Varying a nanobody against a lactoylglutathione lyase relative

The target was a putative enzyme related to lactoylglutathione lyase. Its binding site centered on a largely nonpolar loop, with helix and strand residues alongside.

Target sequence: MTSFASVRIVTDDVDRLTAFYEHVTGLTASRPVPVFAELRTTAGTLAISSSRLTDQLYGAEVVRAADNHTVFLEFLVPDVDAEFDRLRDLEFVQEPTTMPWGNRSIVLRDPDGNLVNLFTPVTTEAALRVGLGD

Starting nanobody: EVQLVESGGGLVQAGGSLRLSCAASGFTVSNYDMGWYRQAPGKQRVVVAYIYNDGDTSYPDSVKGRFTISRDNAKNTVYLQMNSLKPEDTAVYYCAKPTVFLHSVDLHWGQGTQVTVSS

The predicted pose of the binder on its target:
Amino acid sequence: MTSFASVRIVTDDVDRLTAFYEHVTGLTASRPVPVFAELRTTAGTLAISSSRLTDQLYGAEVVRAADNHTVFLEFLVPDVDAEFDRLRDLEFVQEPTTMPWGNRSIVLRDPDGNLVNLFTPVTTEAALRVGLGD
Amino acid sequence: EVQLVESGGGLVQAGGSLRLSCAASGFTVSNYDMGWYRQAPGKQRVVVAYIYNDGDTSYPDSVKGRFTISRDNAKNTVYLQMNSLKPEDTAVYYCAKPTVFLHSVDLHWGQGTQVTVSS
């Protein structure tokens, strides 16, 4: 069976990016070496790798850090309004908004400019789409 | 057989200095990344100094400017110079040889050396 296991972000500053995701998610990352960190969730893993590691493995022209314009990283959270209050020191692309598809959402950028969406389903239909509900 | 033997730990007063040594055998230290890690009671083991095989170094903010990793290739030995020590630096310090794969990291550890910083 095919499953979605992880997303990998390549960065020039693993510590800075990892600290951001620990702050935003409340999770503690595994950081076995400076060039590699992971945040594990129940549904999958966010991996954070240094450009030093990927350049070494694939060559310098394959991946550019901080050059992602097309991808959102989306995190399901229990109460996005509480997260907004907790994260009030950050700069937001979108403050708490209930979207037409039933998710209450905030949008921000990580230090590399990647888009991050924290959301809470607030309708029965939206909750069922992410496996929350009867 | 890869072996790492740490030495140089002990009791030191706050503001003092210690130099830890890690004697390596079974491999050539200059061909690998090497690191110093520490583990305070009840805490997970964390990196405090890292030297890349090309000689570049990396430190977390908590020790940057106070700790220095270096190596002596002729003695196949890695050092950690710790200056301006604080009570929160109290921990068991470990030397490690990481092997970094695409999706995993293997770490070979030494036995550890205790550092205790009194106030």

Numbering is sequential along each chain and follows no antibody scheme. At the start, the nanobody gathered around target loop residues P32, V33, P34 and V35. Its CDR2 also reached the helical R52, while CDR3 met the helical L53, L57 and Y58 and the strand residue R8.

All structures and effects on binding here were computed, not measured, with each verdict reflecting how a structure prediction model rated the interface. Each round altered the best design so far, called the template, and was compared with it.

Round 1 tried Y50→F in CDR2, where the tyrosine lay against target V33 and P34. Predicted affinity was about the same, and the template stayed. Phenylalanine kept both contacts, suggesting that the ring did the packing and the hydroxyl added little.

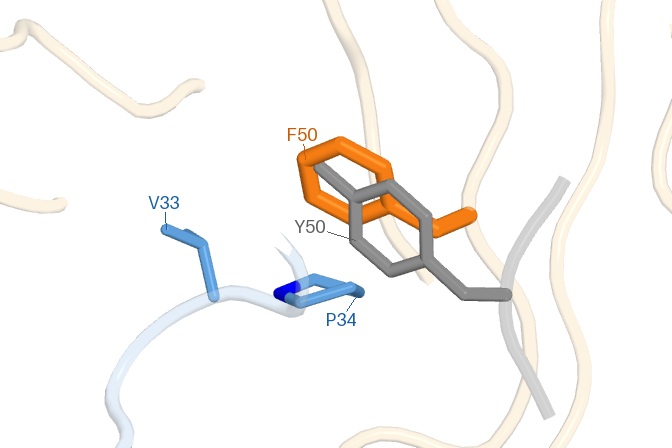
Y50→F beside target V33 and P34, with the old side chain in gray, the new one in orange and target residues in blue. These views use one predicted model apiece and draw its polar contacts as dashes; the description keeps to bonds found in a majority of the models.

Round 2 combined Y52→F + V105→L. Y52 in CDR2 rested on target V35 and R52, and V105 in CDR3 on P32 and V33. The pair was inferior by the score and was dropped. The variant could not be placed confidently on the target, and neither change could be singled out as the cause.

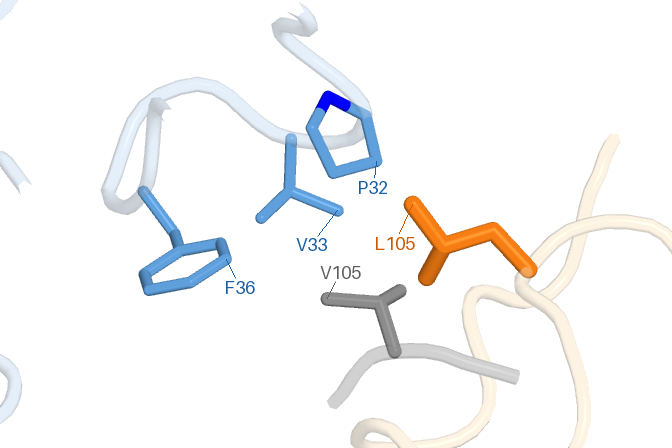
V105→L near target P32, V33 and F36, with the variant overlaid on the template's pose.

In round 3, D56→S replaced a CDR2 aspartate that formed a salt bridge with target R52. The predicted effect was roughly neutral, so D56 remained. Serine made a hydrogen bond to the same arginine, so a small polar group apparently could stand in for the charge.

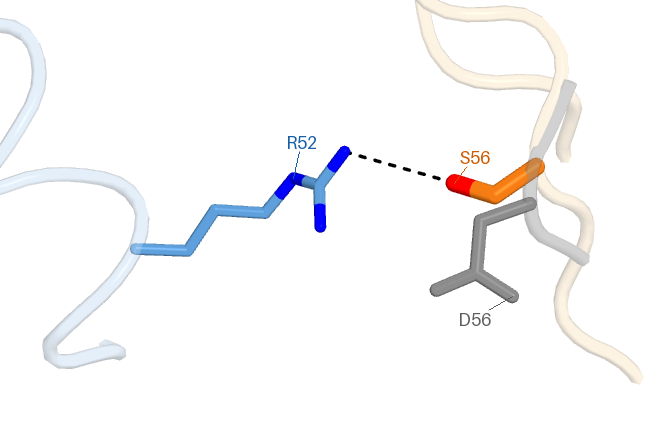
D56→S next to target R52.

Round 4 made the change S58→W in CDR2, where the serine only grazed target P34. Predicted affinity was higher, and this became the template. The tryptophan lay against target D15, R31 and P34 and formed a hydrogen bond with D15. Its broad ring, which carries a hydrogen-bond donor, probably covered surface that serine was too short to reach.

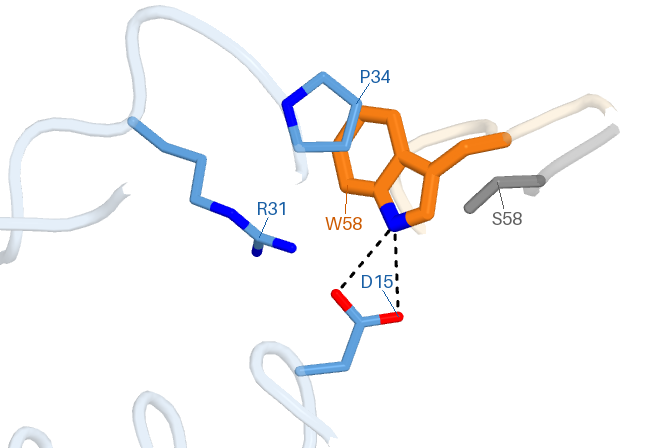
S58→W with target D15, R31 and P34.

Round 5 tested V105→M, at the valine that sat on target P32 and V33. The predicted effect was strongly negative, and valine stayed. No reliable pose emerged. Methionine is also nonpolar, but its long, flexible chain may have fitted poorly where a compact one had nestled against the loop.

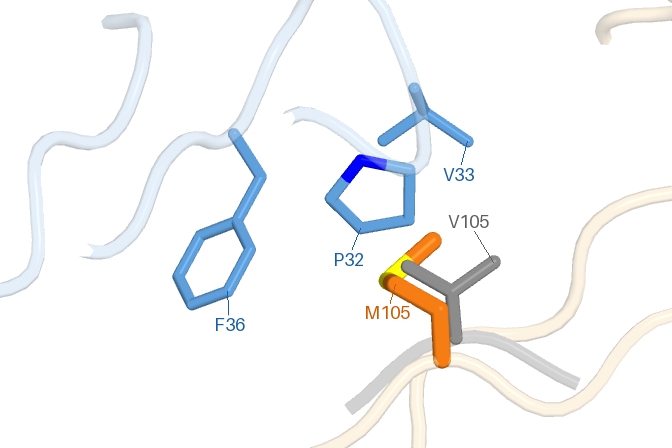
V105→M beside target P32, V33 and F36.

Round 6 brought Y50→S + W58→Y to CDR2. Y50 had covered target V33 and P34, while W58 had engaged D15, R31 and P34. This variant was far inferior by the score and was set aside. Its placement was uncertain. Shrinking two side chains around P34 plausibly removed too much packing, though the share of each was unknown.

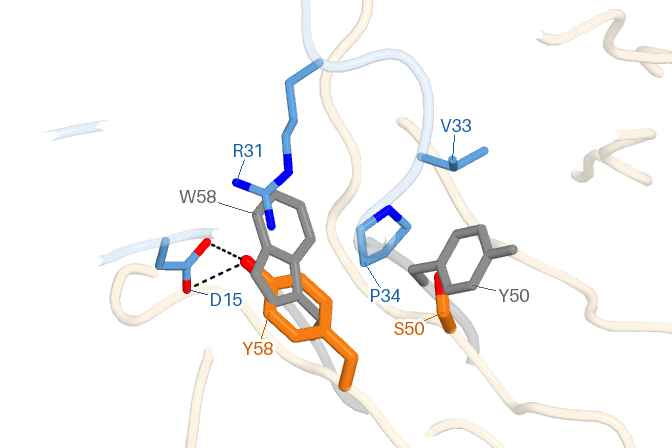
Y50→S + W58→Y with target D15, R31, V33 and P34.

In round 7, D56→Y altered one of the two aspartates paired with target R52. Predicted affinity was much lower, and the template held. The model found no convincing arrangement for the complex. Since serine had been tolerated here, the bulky ring was a likelier cause than the lost charge.

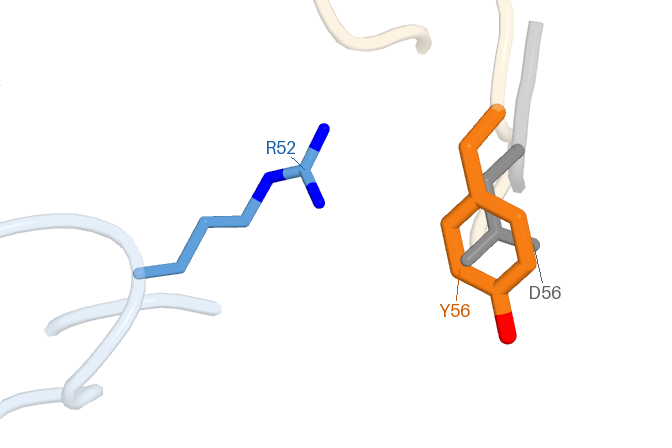
D56→Y next to target R52.

Round 8 paired Y50→W + L102→Y. Y50 contacted target V33 and P34. L102 in CDR3 touched R8, L57 and Y58 of the target and made a backbone hydrogen bond to R8. The predicted effect was negative, and neither change was kept.

W50 retained the loop contacts, but Y102 lay against R8 and L53, without the hydrogen bond or the leucine's other partners. Elsewhere, binder V47 gained contact with target P34, binder P98 and V100 lost V33, and binder H103 lost its hydrogen bond to R8. One or both larger rings may have nudged CDR3 out of position.

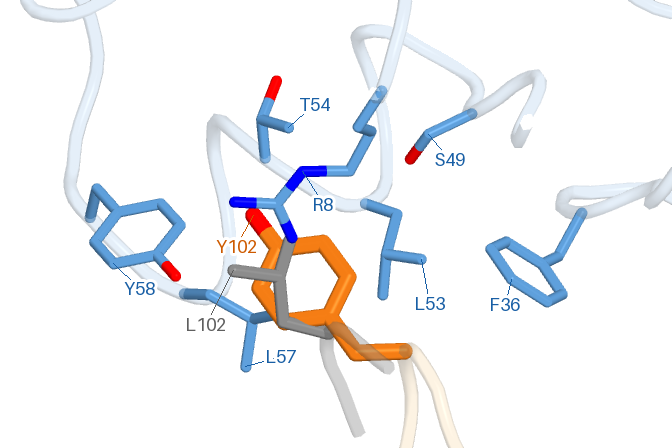
L102→Y among target R8, F36, S49, L53, T54, L57 and Y58.

Round 9 applied D54→Y to the other CDR2 aspartate bridging to target R52. By the score it was far inferior, so D54 stayed. With no trustworthy pose to inspect, the lost salt bridge and the added bulk were both plausible explanations.

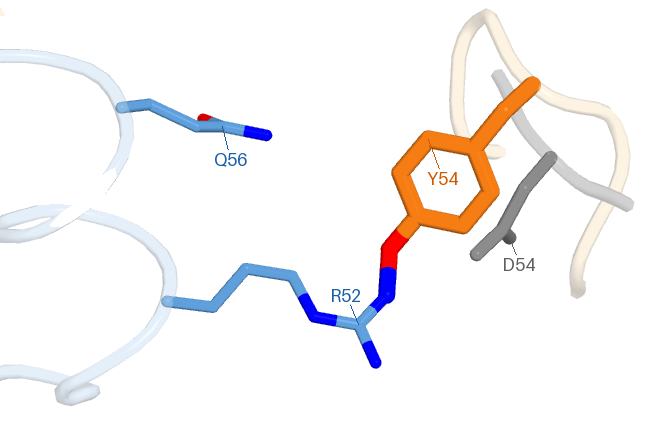
D54→Y near target R52 and Q56.

Round 10 tried Y52→F + H103→D. Y52 leaned on target V35 and R52, and H103 in CDR3 formed a hydrogen bond with R8. The predicted effect was positive, and both changes entered the template. F52 kept the tyrosine's contacts and added P34, while D103 only brushed target R8, F36 and E38. A less polar ring may have suited the loop, or the acid may have complemented R8's charge, but neither change was tested alone.

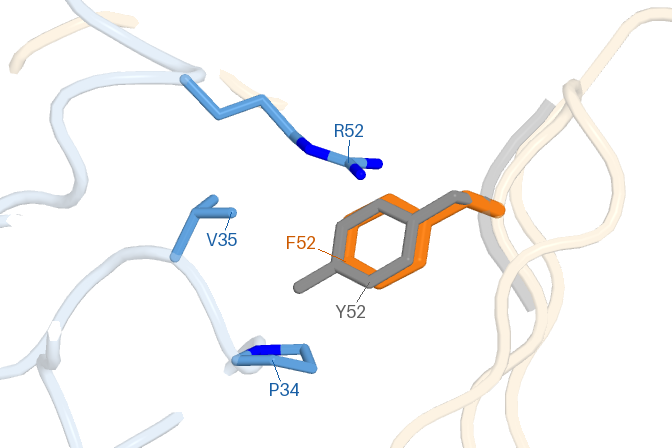
Y52→F with target P34, V35 and R52.

In round 11 came Y50→F + S104→R. Y50 sat against target V33 and P34, and S104 in CDR3 had marginal contact with F36. Predicted affinity was lower, and the pair was discarded. F50 preserved the packing, R104 found no stable partner, and binder W58 lost contact with target R31. Y50→F had been neutral alone, which cast suspicion on the arginine, although that test used an earlier template.

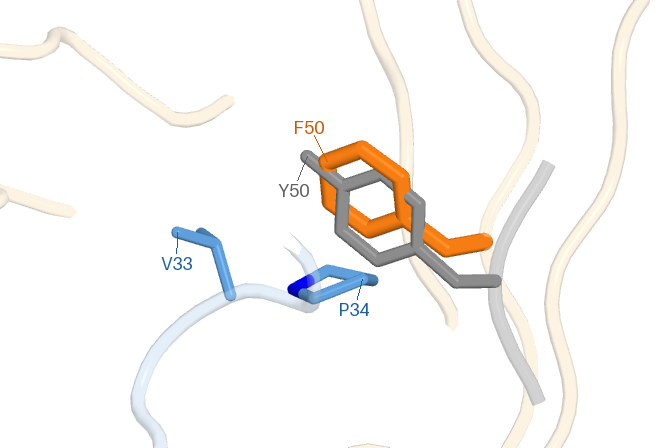
Y50→F against target V33 and P34.

Round 12 combined Y50→V + F52→Y, altering the ring on target V33 and P34 and the ring on P34, V35 and R52. The predicted effect was large and negative, leaving the template as it was. The variant had no dependable pose. Losing the ring at binder position 50 was a possible cause, as in round 6, but the restored hydroxyl at 52 could also have contributed.

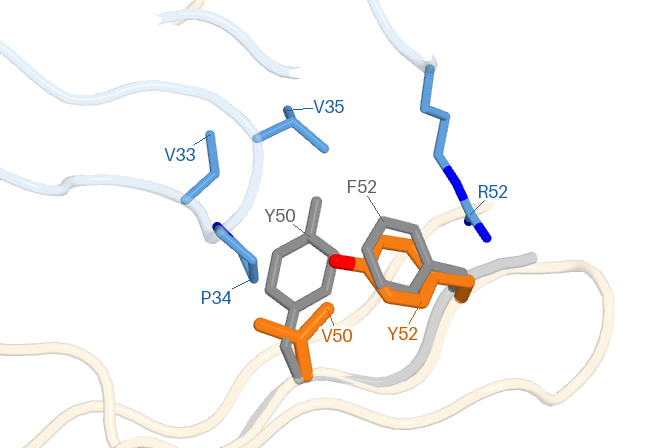
Y50→V + F52→Y near target V33, P34, V35 and R52, with the variant overlaid on the template's pose.

Round 13 made the change V105→T. In this template the valine touched target P32, V33 and F36. Predicted affinity came out much lower, and valine was retained. Threonine held on to P32 alone. It has nearly the same shape as valine but swaps a methyl for a hydroxyl, which suggested that this spot needed a fully nonpolar side chain.

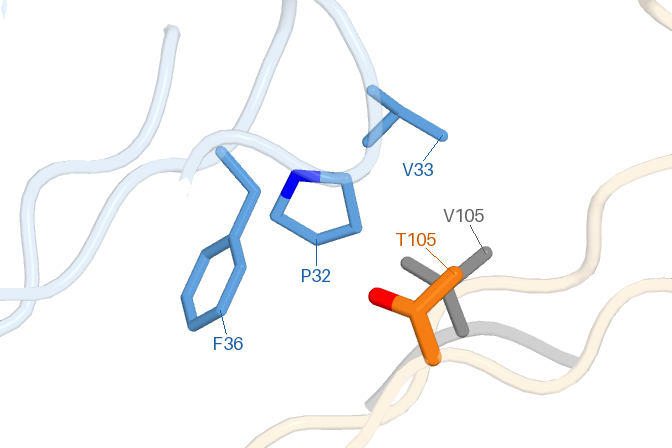
V105→T beside target P32, V33 and F36.

Round 14 tested L107→Y at a CDR3 leucine that had no consistent contact with the target. The variant was superior by the score and became the template. Tyrosine formed a hydrogen bond to the backbone of target P32, as the binder's framework Y37 did. Its length and polar tip probably gave the nanobody another hold on the central loop.

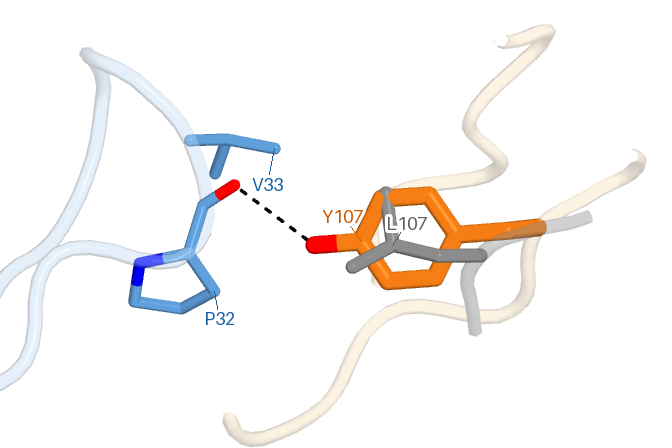
L107→Y with target P32 and V33.

In round 15, V105→F replaced the valine resting on target P32 and V33. The predicted effect was strongly negative, and the change was rejected. Phenylalanine touched both residues and F36, but binder L102 lost its backbone hydrogen bond to R8 and its packing against R8 and L57. The ring seemed to make room for itself by displacing another part of CDR3.

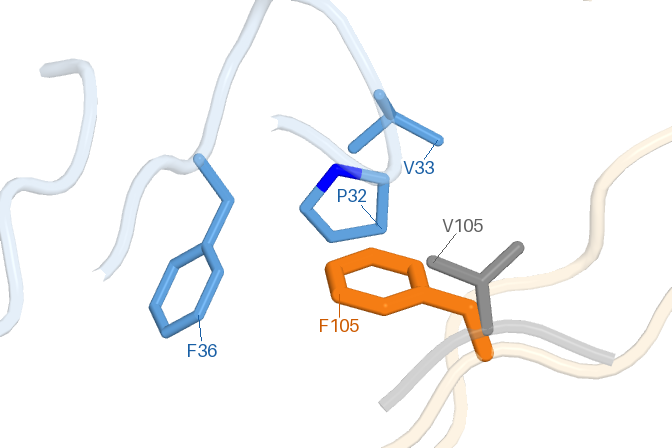
V105→F beside target P32, V33 and F36.

The best design overall was the template from round 14, carrying Y52→F + S58→W + H103→D + L107→Y. Its predicted affinity was much higher than that of the start, and its interface was modelled with moderate confidence.

Final nanobody: EVQLVESGGGLVQAGGSLRLSCAASGFTVSNYDMGWYRQAPGKQRVVVAYIFNDGDTWYPDSVKGRFTISRDNAKNTVYLQMNSLKPEDTAVYYCAKPTVFLDSVDYHWGQGTQVTVSS

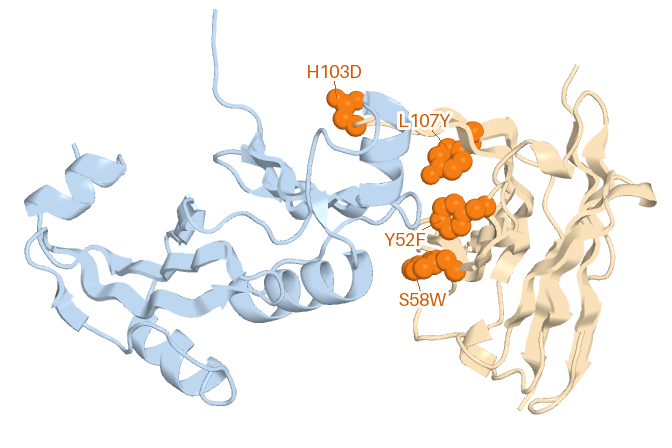
The whole final complex, with the target in pale blue, the binder in pale orange and side chains that differ from the start as orange spheres.

Against this target, the predictions favor a binder that surrounds the loop from P32 to V35 with well-fitted, mostly nonpolar side chains. In CDR2, that means a tyrosine-sized ring at 50 and tryptophan at 58, reaching target D15 and R31. Phenylalanine at 52 is favored together with aspartate at 103. Binder Y37 and Y107 supply hydrogen bonds to the P32 backbone, and aspartates at 54 and 56 pair with target R52, with serine tolerated at 56. In CDR3, V100 contacts target V33 and L53, L102 spans target R8, L57 and Y58, and position 105 is best served by compact, nonpolar valine.

The predictions disfavor larger or more polar residues at binder position 105 and tyrosine in place of either aspartate facing R52. Less certainly, because these came in paired changes, they also argue against shrinking or enlarging the side chain at 50, and against tyrosine at 102 or arginine at 104.